Biochemist: The target is bacterial dephospho-CoA kinase: MPKIGLTGNFGMGKSTVLRLFRKLGAHTFDCDNIVRNLLKNPGIIQQLSRMLGEEILLRRRGKSMINKKRMAEIIFSHPAKRKAVEKIIHPAVVQQIEAAESELVRKNPCPLIVFEVPLLFEAGLENRFDTIITVFTTRERSSKRLLEKGFTPEEIKNRMRAQMPVYRKKELSDFVIDNSGDLRTTELQVRKIVAALSSC

The starting binder is a nanobody, numbered sequentially rather than by an antibody scheme: EVQLVESGGGLVQAGGSLRLSCAASGFTIGSYAIYWYRQAPGKEREWVAAINIGGSTYYADSVKGRFTISRDNSKNTVYLQMNSLKPEDTAVYYCNVVDVSFVGPSVQYWGQGTQVTVSS

Modelled complex:
């Protein structure tokens, strides 16, 4: 089954495009959301706290939760701890994806499956996908959208600086979706890609 | 303590070369994507080059073919080799590290910058 990765910089409308893919029969995986849900699992929380210390925990209404920021800071500085965390998380993510893929194939022998990978190029994951799609819009449109969602101009600037420029991502991708027009224009582009990638 | 320290800047004639270094402490540089940015007076900071976790390198069109990013894990250092320098390359050059792992939110750090001045 070909692996399809969808990427795009902060605020460029990946969620809109993914909704359009789903409307057209594709299934989407959000790897960040899978990890977020795994970090709510009590067994995983216990394993991580034993390895990294109680300081990665927050207490809220008597329940322990992972302080994601604190955990990220600790593993950033400790390569062995980073690898230990990944050995817990990576197999659980893979198992969840494989189970979902098996169910989709049972219902539809040629399913279209799209992985949302916001930092695909930054993480060096380009060779793990057979097809890469980049969503982009103008800087003006992305900034306006993010301001309306409550991000400050400084937050927007800092997040954009932490990412490879979208023009480079466009050049490295097999398909590009221009989300600068209206929804109908974006949908037509998604329909063309779905037709091109459907093997049945 | 996580730090990035740029060095190797200076004054150079047009057509000359400089090698910038970005020395990392408090983390292992080879486990992350590393970026070079530059900022000329009165202008926005702009991306110059990147080396990702897998070792792939990428460049802005304005520097492609003239600049080379590389990484030496034994010295925990990233380099920017700048050849055929032009007056428009004059800027403060910054390195930046971004954690792009699956396991947490993005964490990033910036160096203090090093000045590059290219005279005509």

Where does it sit?

Structural biologist: On a mostly helical surface. Its CDR1 and CDR3 loops surround target Phe76, CDR2 lies beside target Glu126, and the framework meets the stretch around target Arg161 and Pro165. All structures and outcomes here are computed, not measured.

Biochemist: True or false: the N52L mutant would outperform the starting design.

Structural biologist: False, it's predicted to bind far worse. Binder Asn52, in CDR2, hydrogen-bonds to the target's Phe121 backbone and Glu126, and rests against its Gly124. With leucine, no reliable binding arrangement emerges, probably because a hydrocarbon side chain cannot make those bonds. The start remains the working design.

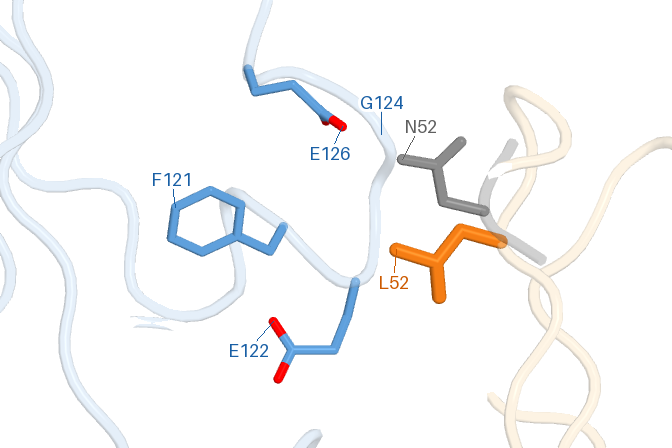
N52L beside target Phe121, Gly124 and Glu126, with the old side chain gray, the new one orange and target residues blue. Each close-up shows one of several predicted models, with close polar atoms joined by dashes; only those that persist from model to model count as bonds in the text.

Biochemist: Does N96R retain less affinity than the working design?

Structural biologist: Yes, far less is predicted. Binder Asn96, in CDR3, only grazes target Arg161, and the mutant cannot be placed with confidence. Arginine may bring both crowding and charge repulsion.

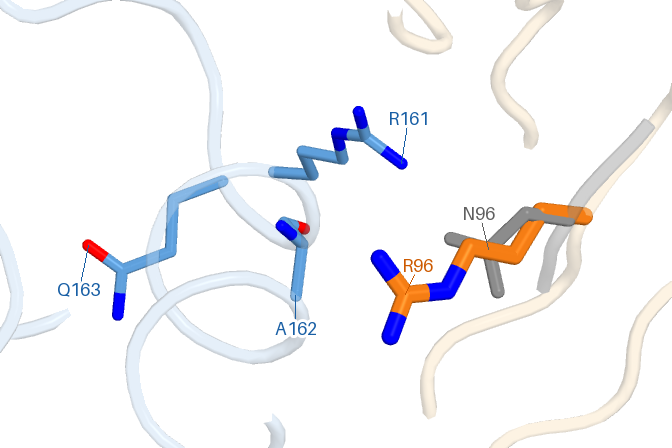
N96R near target Arg161, Ala162 and Gln163.

Biochemist: What's the verdict on D99A?

Structural biologist: Unfavourable, with much weaker predicted binding. Binder Asp99, in CDR3, forms a salt bridge with target Arg82 and lies against target Phe76. Alanine lacks the charge and reach, which could explain why the complex becomes uncertain.

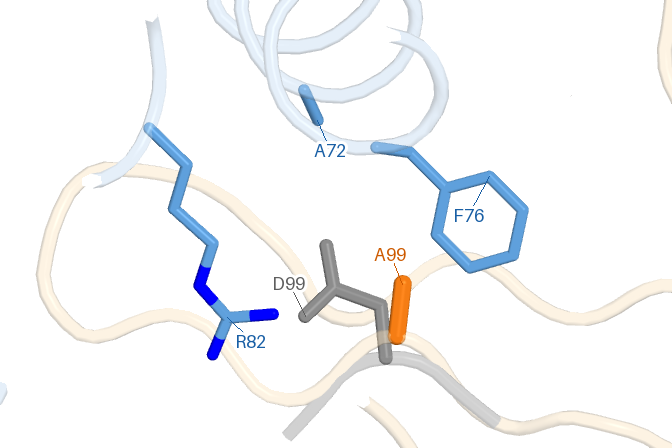
D99A with target Ala72, Phe76 and Arg82.

Biochemist: Is V103I predicted to be the better binder?

Structural biologist: No, it's predicted to be comparable. Binder Val103, in CDR3, touches target Ile75 and Val85, whereas isoleucine meets target Met71. That looks like an even trade of hydrophobic contacts, and the mutation isn't kept.

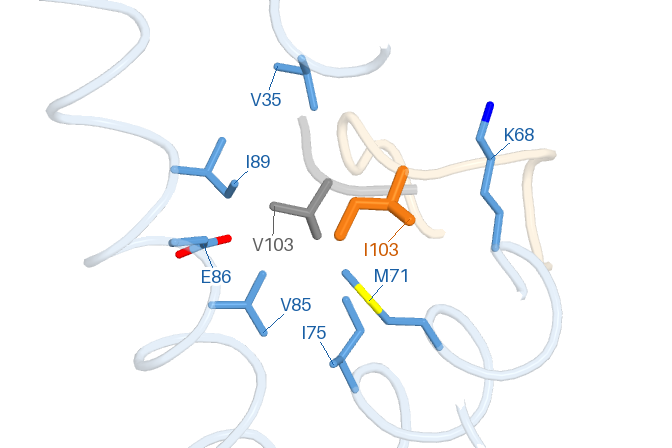
V103I among target Met71, Ile75 and Val85.

Biochemist: Assume N52D is introduced. Is binding predicted to drop?

Structural biologist: Yes, it's predicted to drop steeply, leaving no convincing complex. Aspartate resembles binder Asn52 in shape, but cannot donate a hydrogen bond to the target's Phe121 backbone and brings negative charge near its Glu126. Together with leucine, this suggests the amide itself matters.

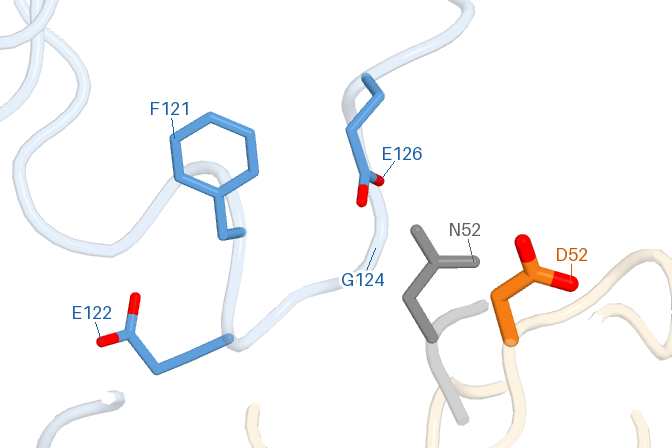
N52D beside target Phe121, Gly124 and Glu126.

Biochemist: After S56N, does the nanobody bind more or less avidly?

Structural biologist: Apparently neither; modelled binding looks unchanged. Both serine and asparagine at this CDR2 position hydrogen-bond to target Glu126, so either seems to serve. Serine stays.

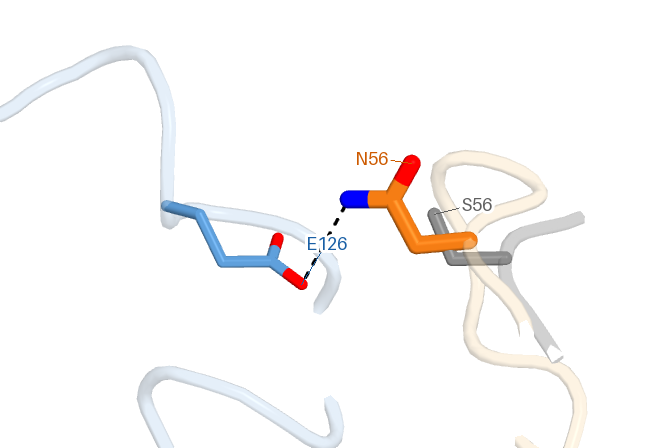
S56N next to target Glu126.

Biochemist: True or false: S106N would outperform the working design.

Structural biologist: True, it's predicted to bind better. This CDR3 residue only brushes target Leu119, before and after. Neighbouring binder Val107 gains contact with target Phe76, however, so the benefit may come through a shift in the loop. S106N joins the working design.

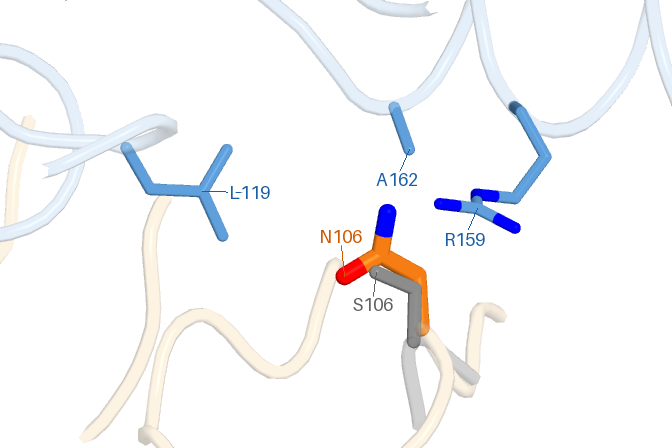
S106N near target Leu119, Arg159 and Ala162.

Biochemist: Does G54D retain less affinity than that updated design?

Structural biologist: Yes, its computed affinity is far lower. Binder Gly54, in CDR2, lightly touches target Gly124, and aspartate leaves the nanobody without a dependable placement. The loop may need glycine's small size or backbone freedom, though that faint contact cannot establish the cause.

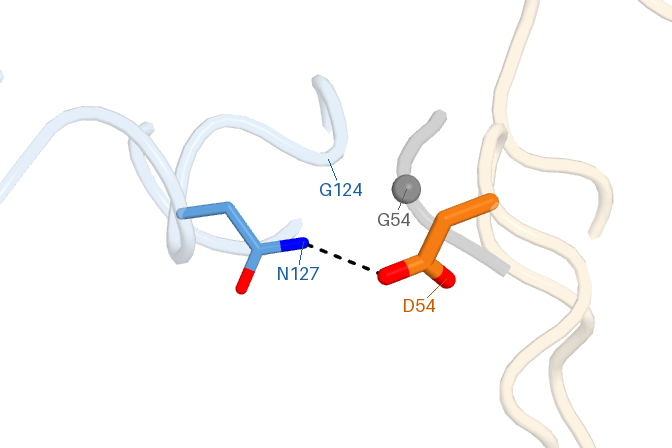
G54D beside target Gly124 and Asn127.

Biochemist: What's the verdict on D99Y?

Structural biologist: Unfavourable: predicted binding is far weaker. Tyrosine could in principle stack against target Phe76, but it gives up the salt bridge to target Arg82, and no trustworthy complex results. Since small and large replacements both fare badly, the missing charge is the likely common cause.

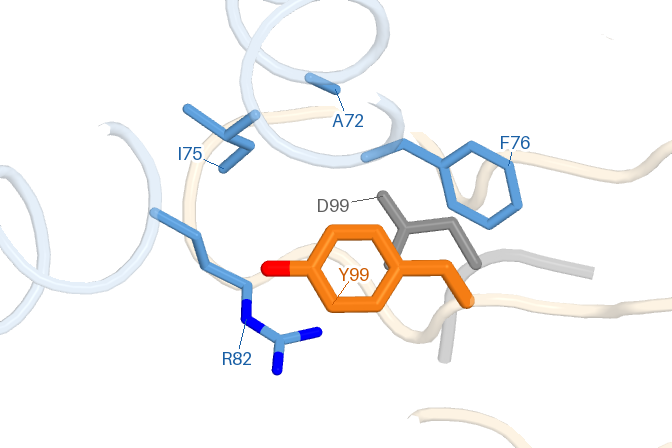
D99Y with target Ile75, Phe76 and Arg82.

Biochemist: Is S101N predicted to be the better binder?

Structural biologist: No, it's predicted to be worse. Binder Ser101, in CDR3, skims target Arg82, and asparagine also skims target Ala72. Elsewhere, binder Tyr32 loses its hydrogen bond and packing with target Arg82, and binder Phe102 loses target Ile89. The larger side chain seems to disturb its neighbours.

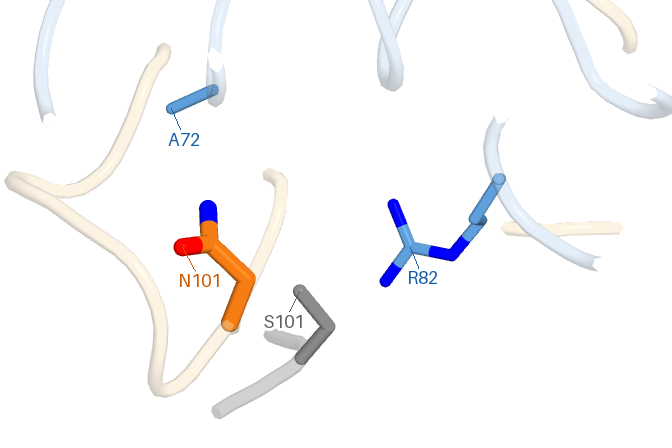
S101N near target Ala72 and Arg82.

Biochemist: Suppose F102T is introduced. Is binding predicted to drop?

Structural biologist: Yes, a large drop is predicted. Binder Phe102, in CDR3, nestles against target Val35, Ile89 and His90, while threonine scarcely reaches target Asp32 and Val35. A short polar side chain presumably leaves this largely hydrophobic patch unfilled.

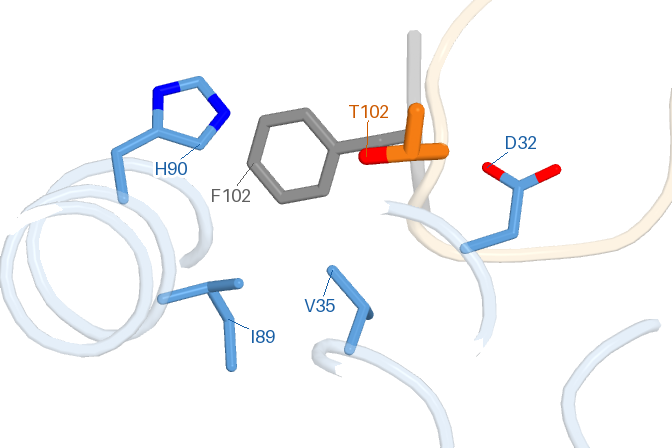
F102T among target Asp32, Val35, Ile89 and His90.

Biochemist: After Y59E, does the nanobody bind more or less avidly?

Structural biologist: More avidly, the prediction suggests. This CDR2 position hydrogen-bonds to target Arg168 through its backbone with either side chain, so the contacts don't explain the gain. Longer-range attraction between glutamate and that arginine is one possibility. Y59E is carried forward.

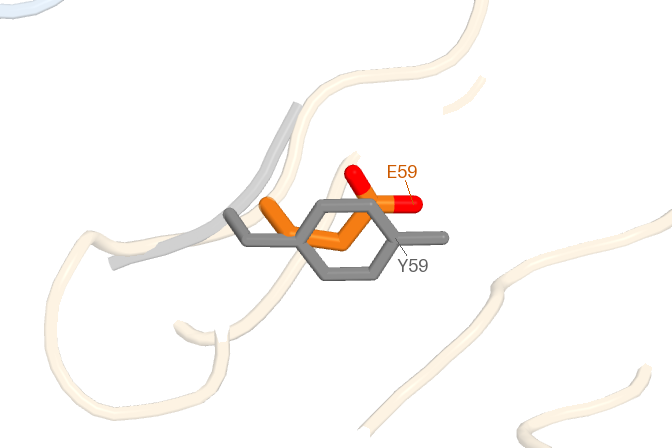
Y59E, with no target residue close enough to be drawn.

Biochemist: True or false: A33I would outperform the working design.

Structural biologist: True, and by a large predicted margin. Binder Ala33, in CDR1, hardly reaches target Glu122, whereas isoleucine presses against both it and target Met164. Binder Tyr35 also gains a hydrogen bond to that methionine's backbone. The branched hydrophobic side chain appears to fill spare room, and the mutation is kept.

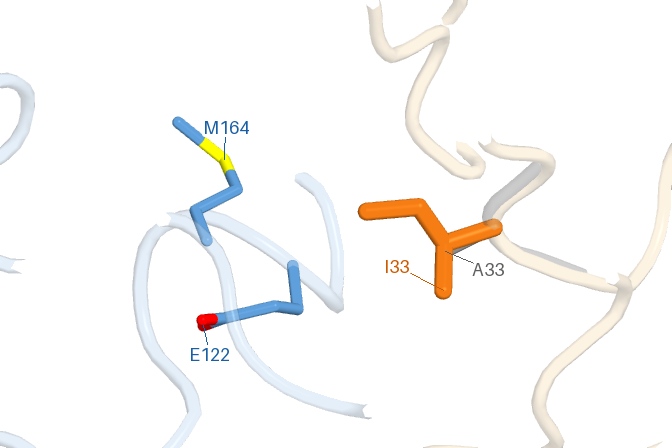
A33I beside target Glu122 and Met164.

Biochemist: Does F102W retain less affinity?

Structural biologist: No, it's expected to retain about the same. In the current working design, binder Phe102 contacts target Val35 and Val85. Tryptophan adds target Ile75 and Ile89, but binder Val103 loses target Ala72. Those changes may cancel out, and phenylalanine stays.

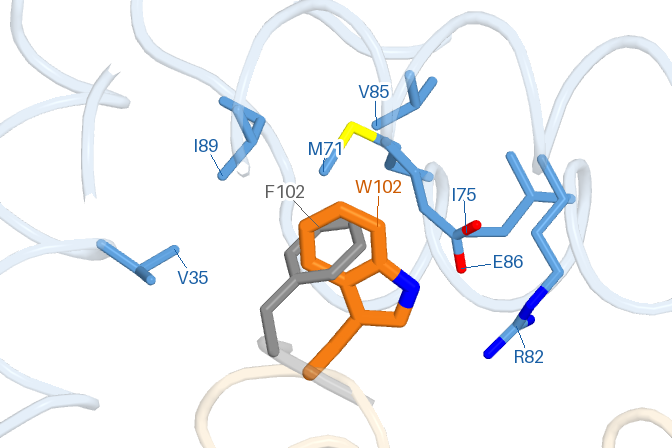
F102W among target Val35, Ile75, Val85 and Ile89.

Biochemist: What's the verdict on V103G?

Structural biologist: Favourable: predicted binding improves. Valine's contact with target Ala72 gives way to a hydrogen bond from glycine's backbone to target Lys68. Binder Phe102 also gains a backbone bond to that lysine, while losing target Val35. Binder Pro105 and Asn106 now meet target Ala162 and Ala72, respectively. Glycine's flexibility may let CDR3 resettle, and the mutation is kept.

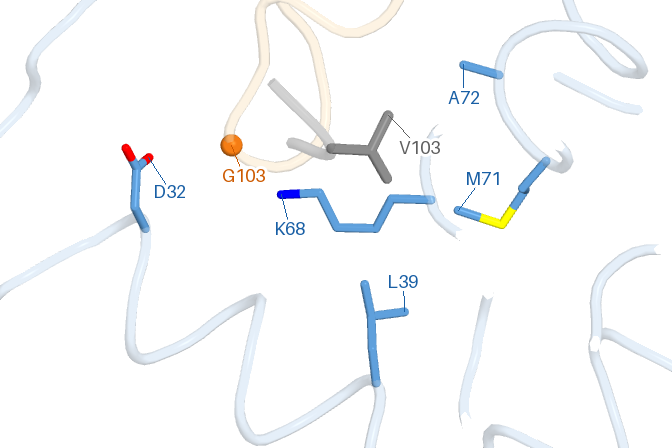
V103G near target Lys68, Met71 and Ala72.

Biochemist: Which design is best overall?

Structural biologist: The one carrying A33I, Y59E, V103G and S106N. It has a confidently modelled interface and is predicted to bind far better than the start. Its sequence is: EVQLVESGGGLVQAGGSLRLSCAASGFTIGSYIIYWYRQAPGKEREWVAAINIGGSTYEADSVKGRFTISRDNSKNTVYLQMNSLKPEDTAVYYCNVVDVSFGGPNVQYWGQGTQVTVSS

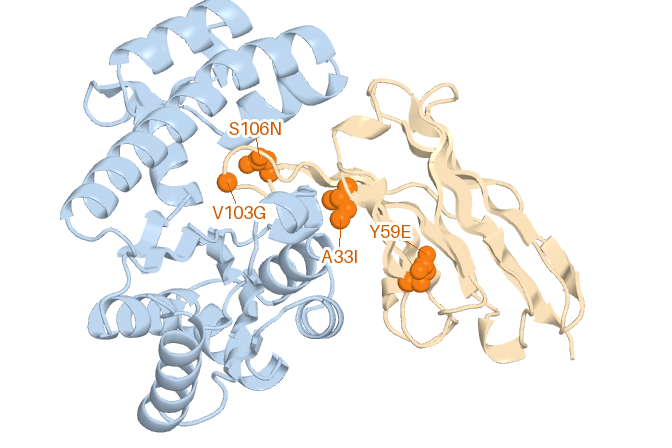
The whole final complex, with the target pale blue, the binder pale orange and side chains that differ from the start as orange spheres.

Biochemist: So what does this target want from a binder?

Structural biologist: The predictions favour two polar anchors: an amide at binder position 52 for the target's Phe121 backbone and Glu126, and aspartate at binder position 99 for target Arg82. They also favour hydrophobic filling, with isoleucine at binder position 33 against target Glu122 and Met164, and an aromatic ring at binder position 102 near target Val85 and Ile89. Binder Phe27, Tyr32 and Tyr109 help enclose target Phe76, though no mutant tests them.

Elsewhere in the binder, the predictions prefer glutamate at 59, glycine at 103 and asparagine at 106, perhaps for indirect reasons, and accept serine or asparagine at 56. They argue against leucine or aspartate at 52, aspartate in place of Gly54, arginine at 96, losing the charge at 99, enlarging Ser101 to asparagine, and trading the ring at 102 for a small polar side chain.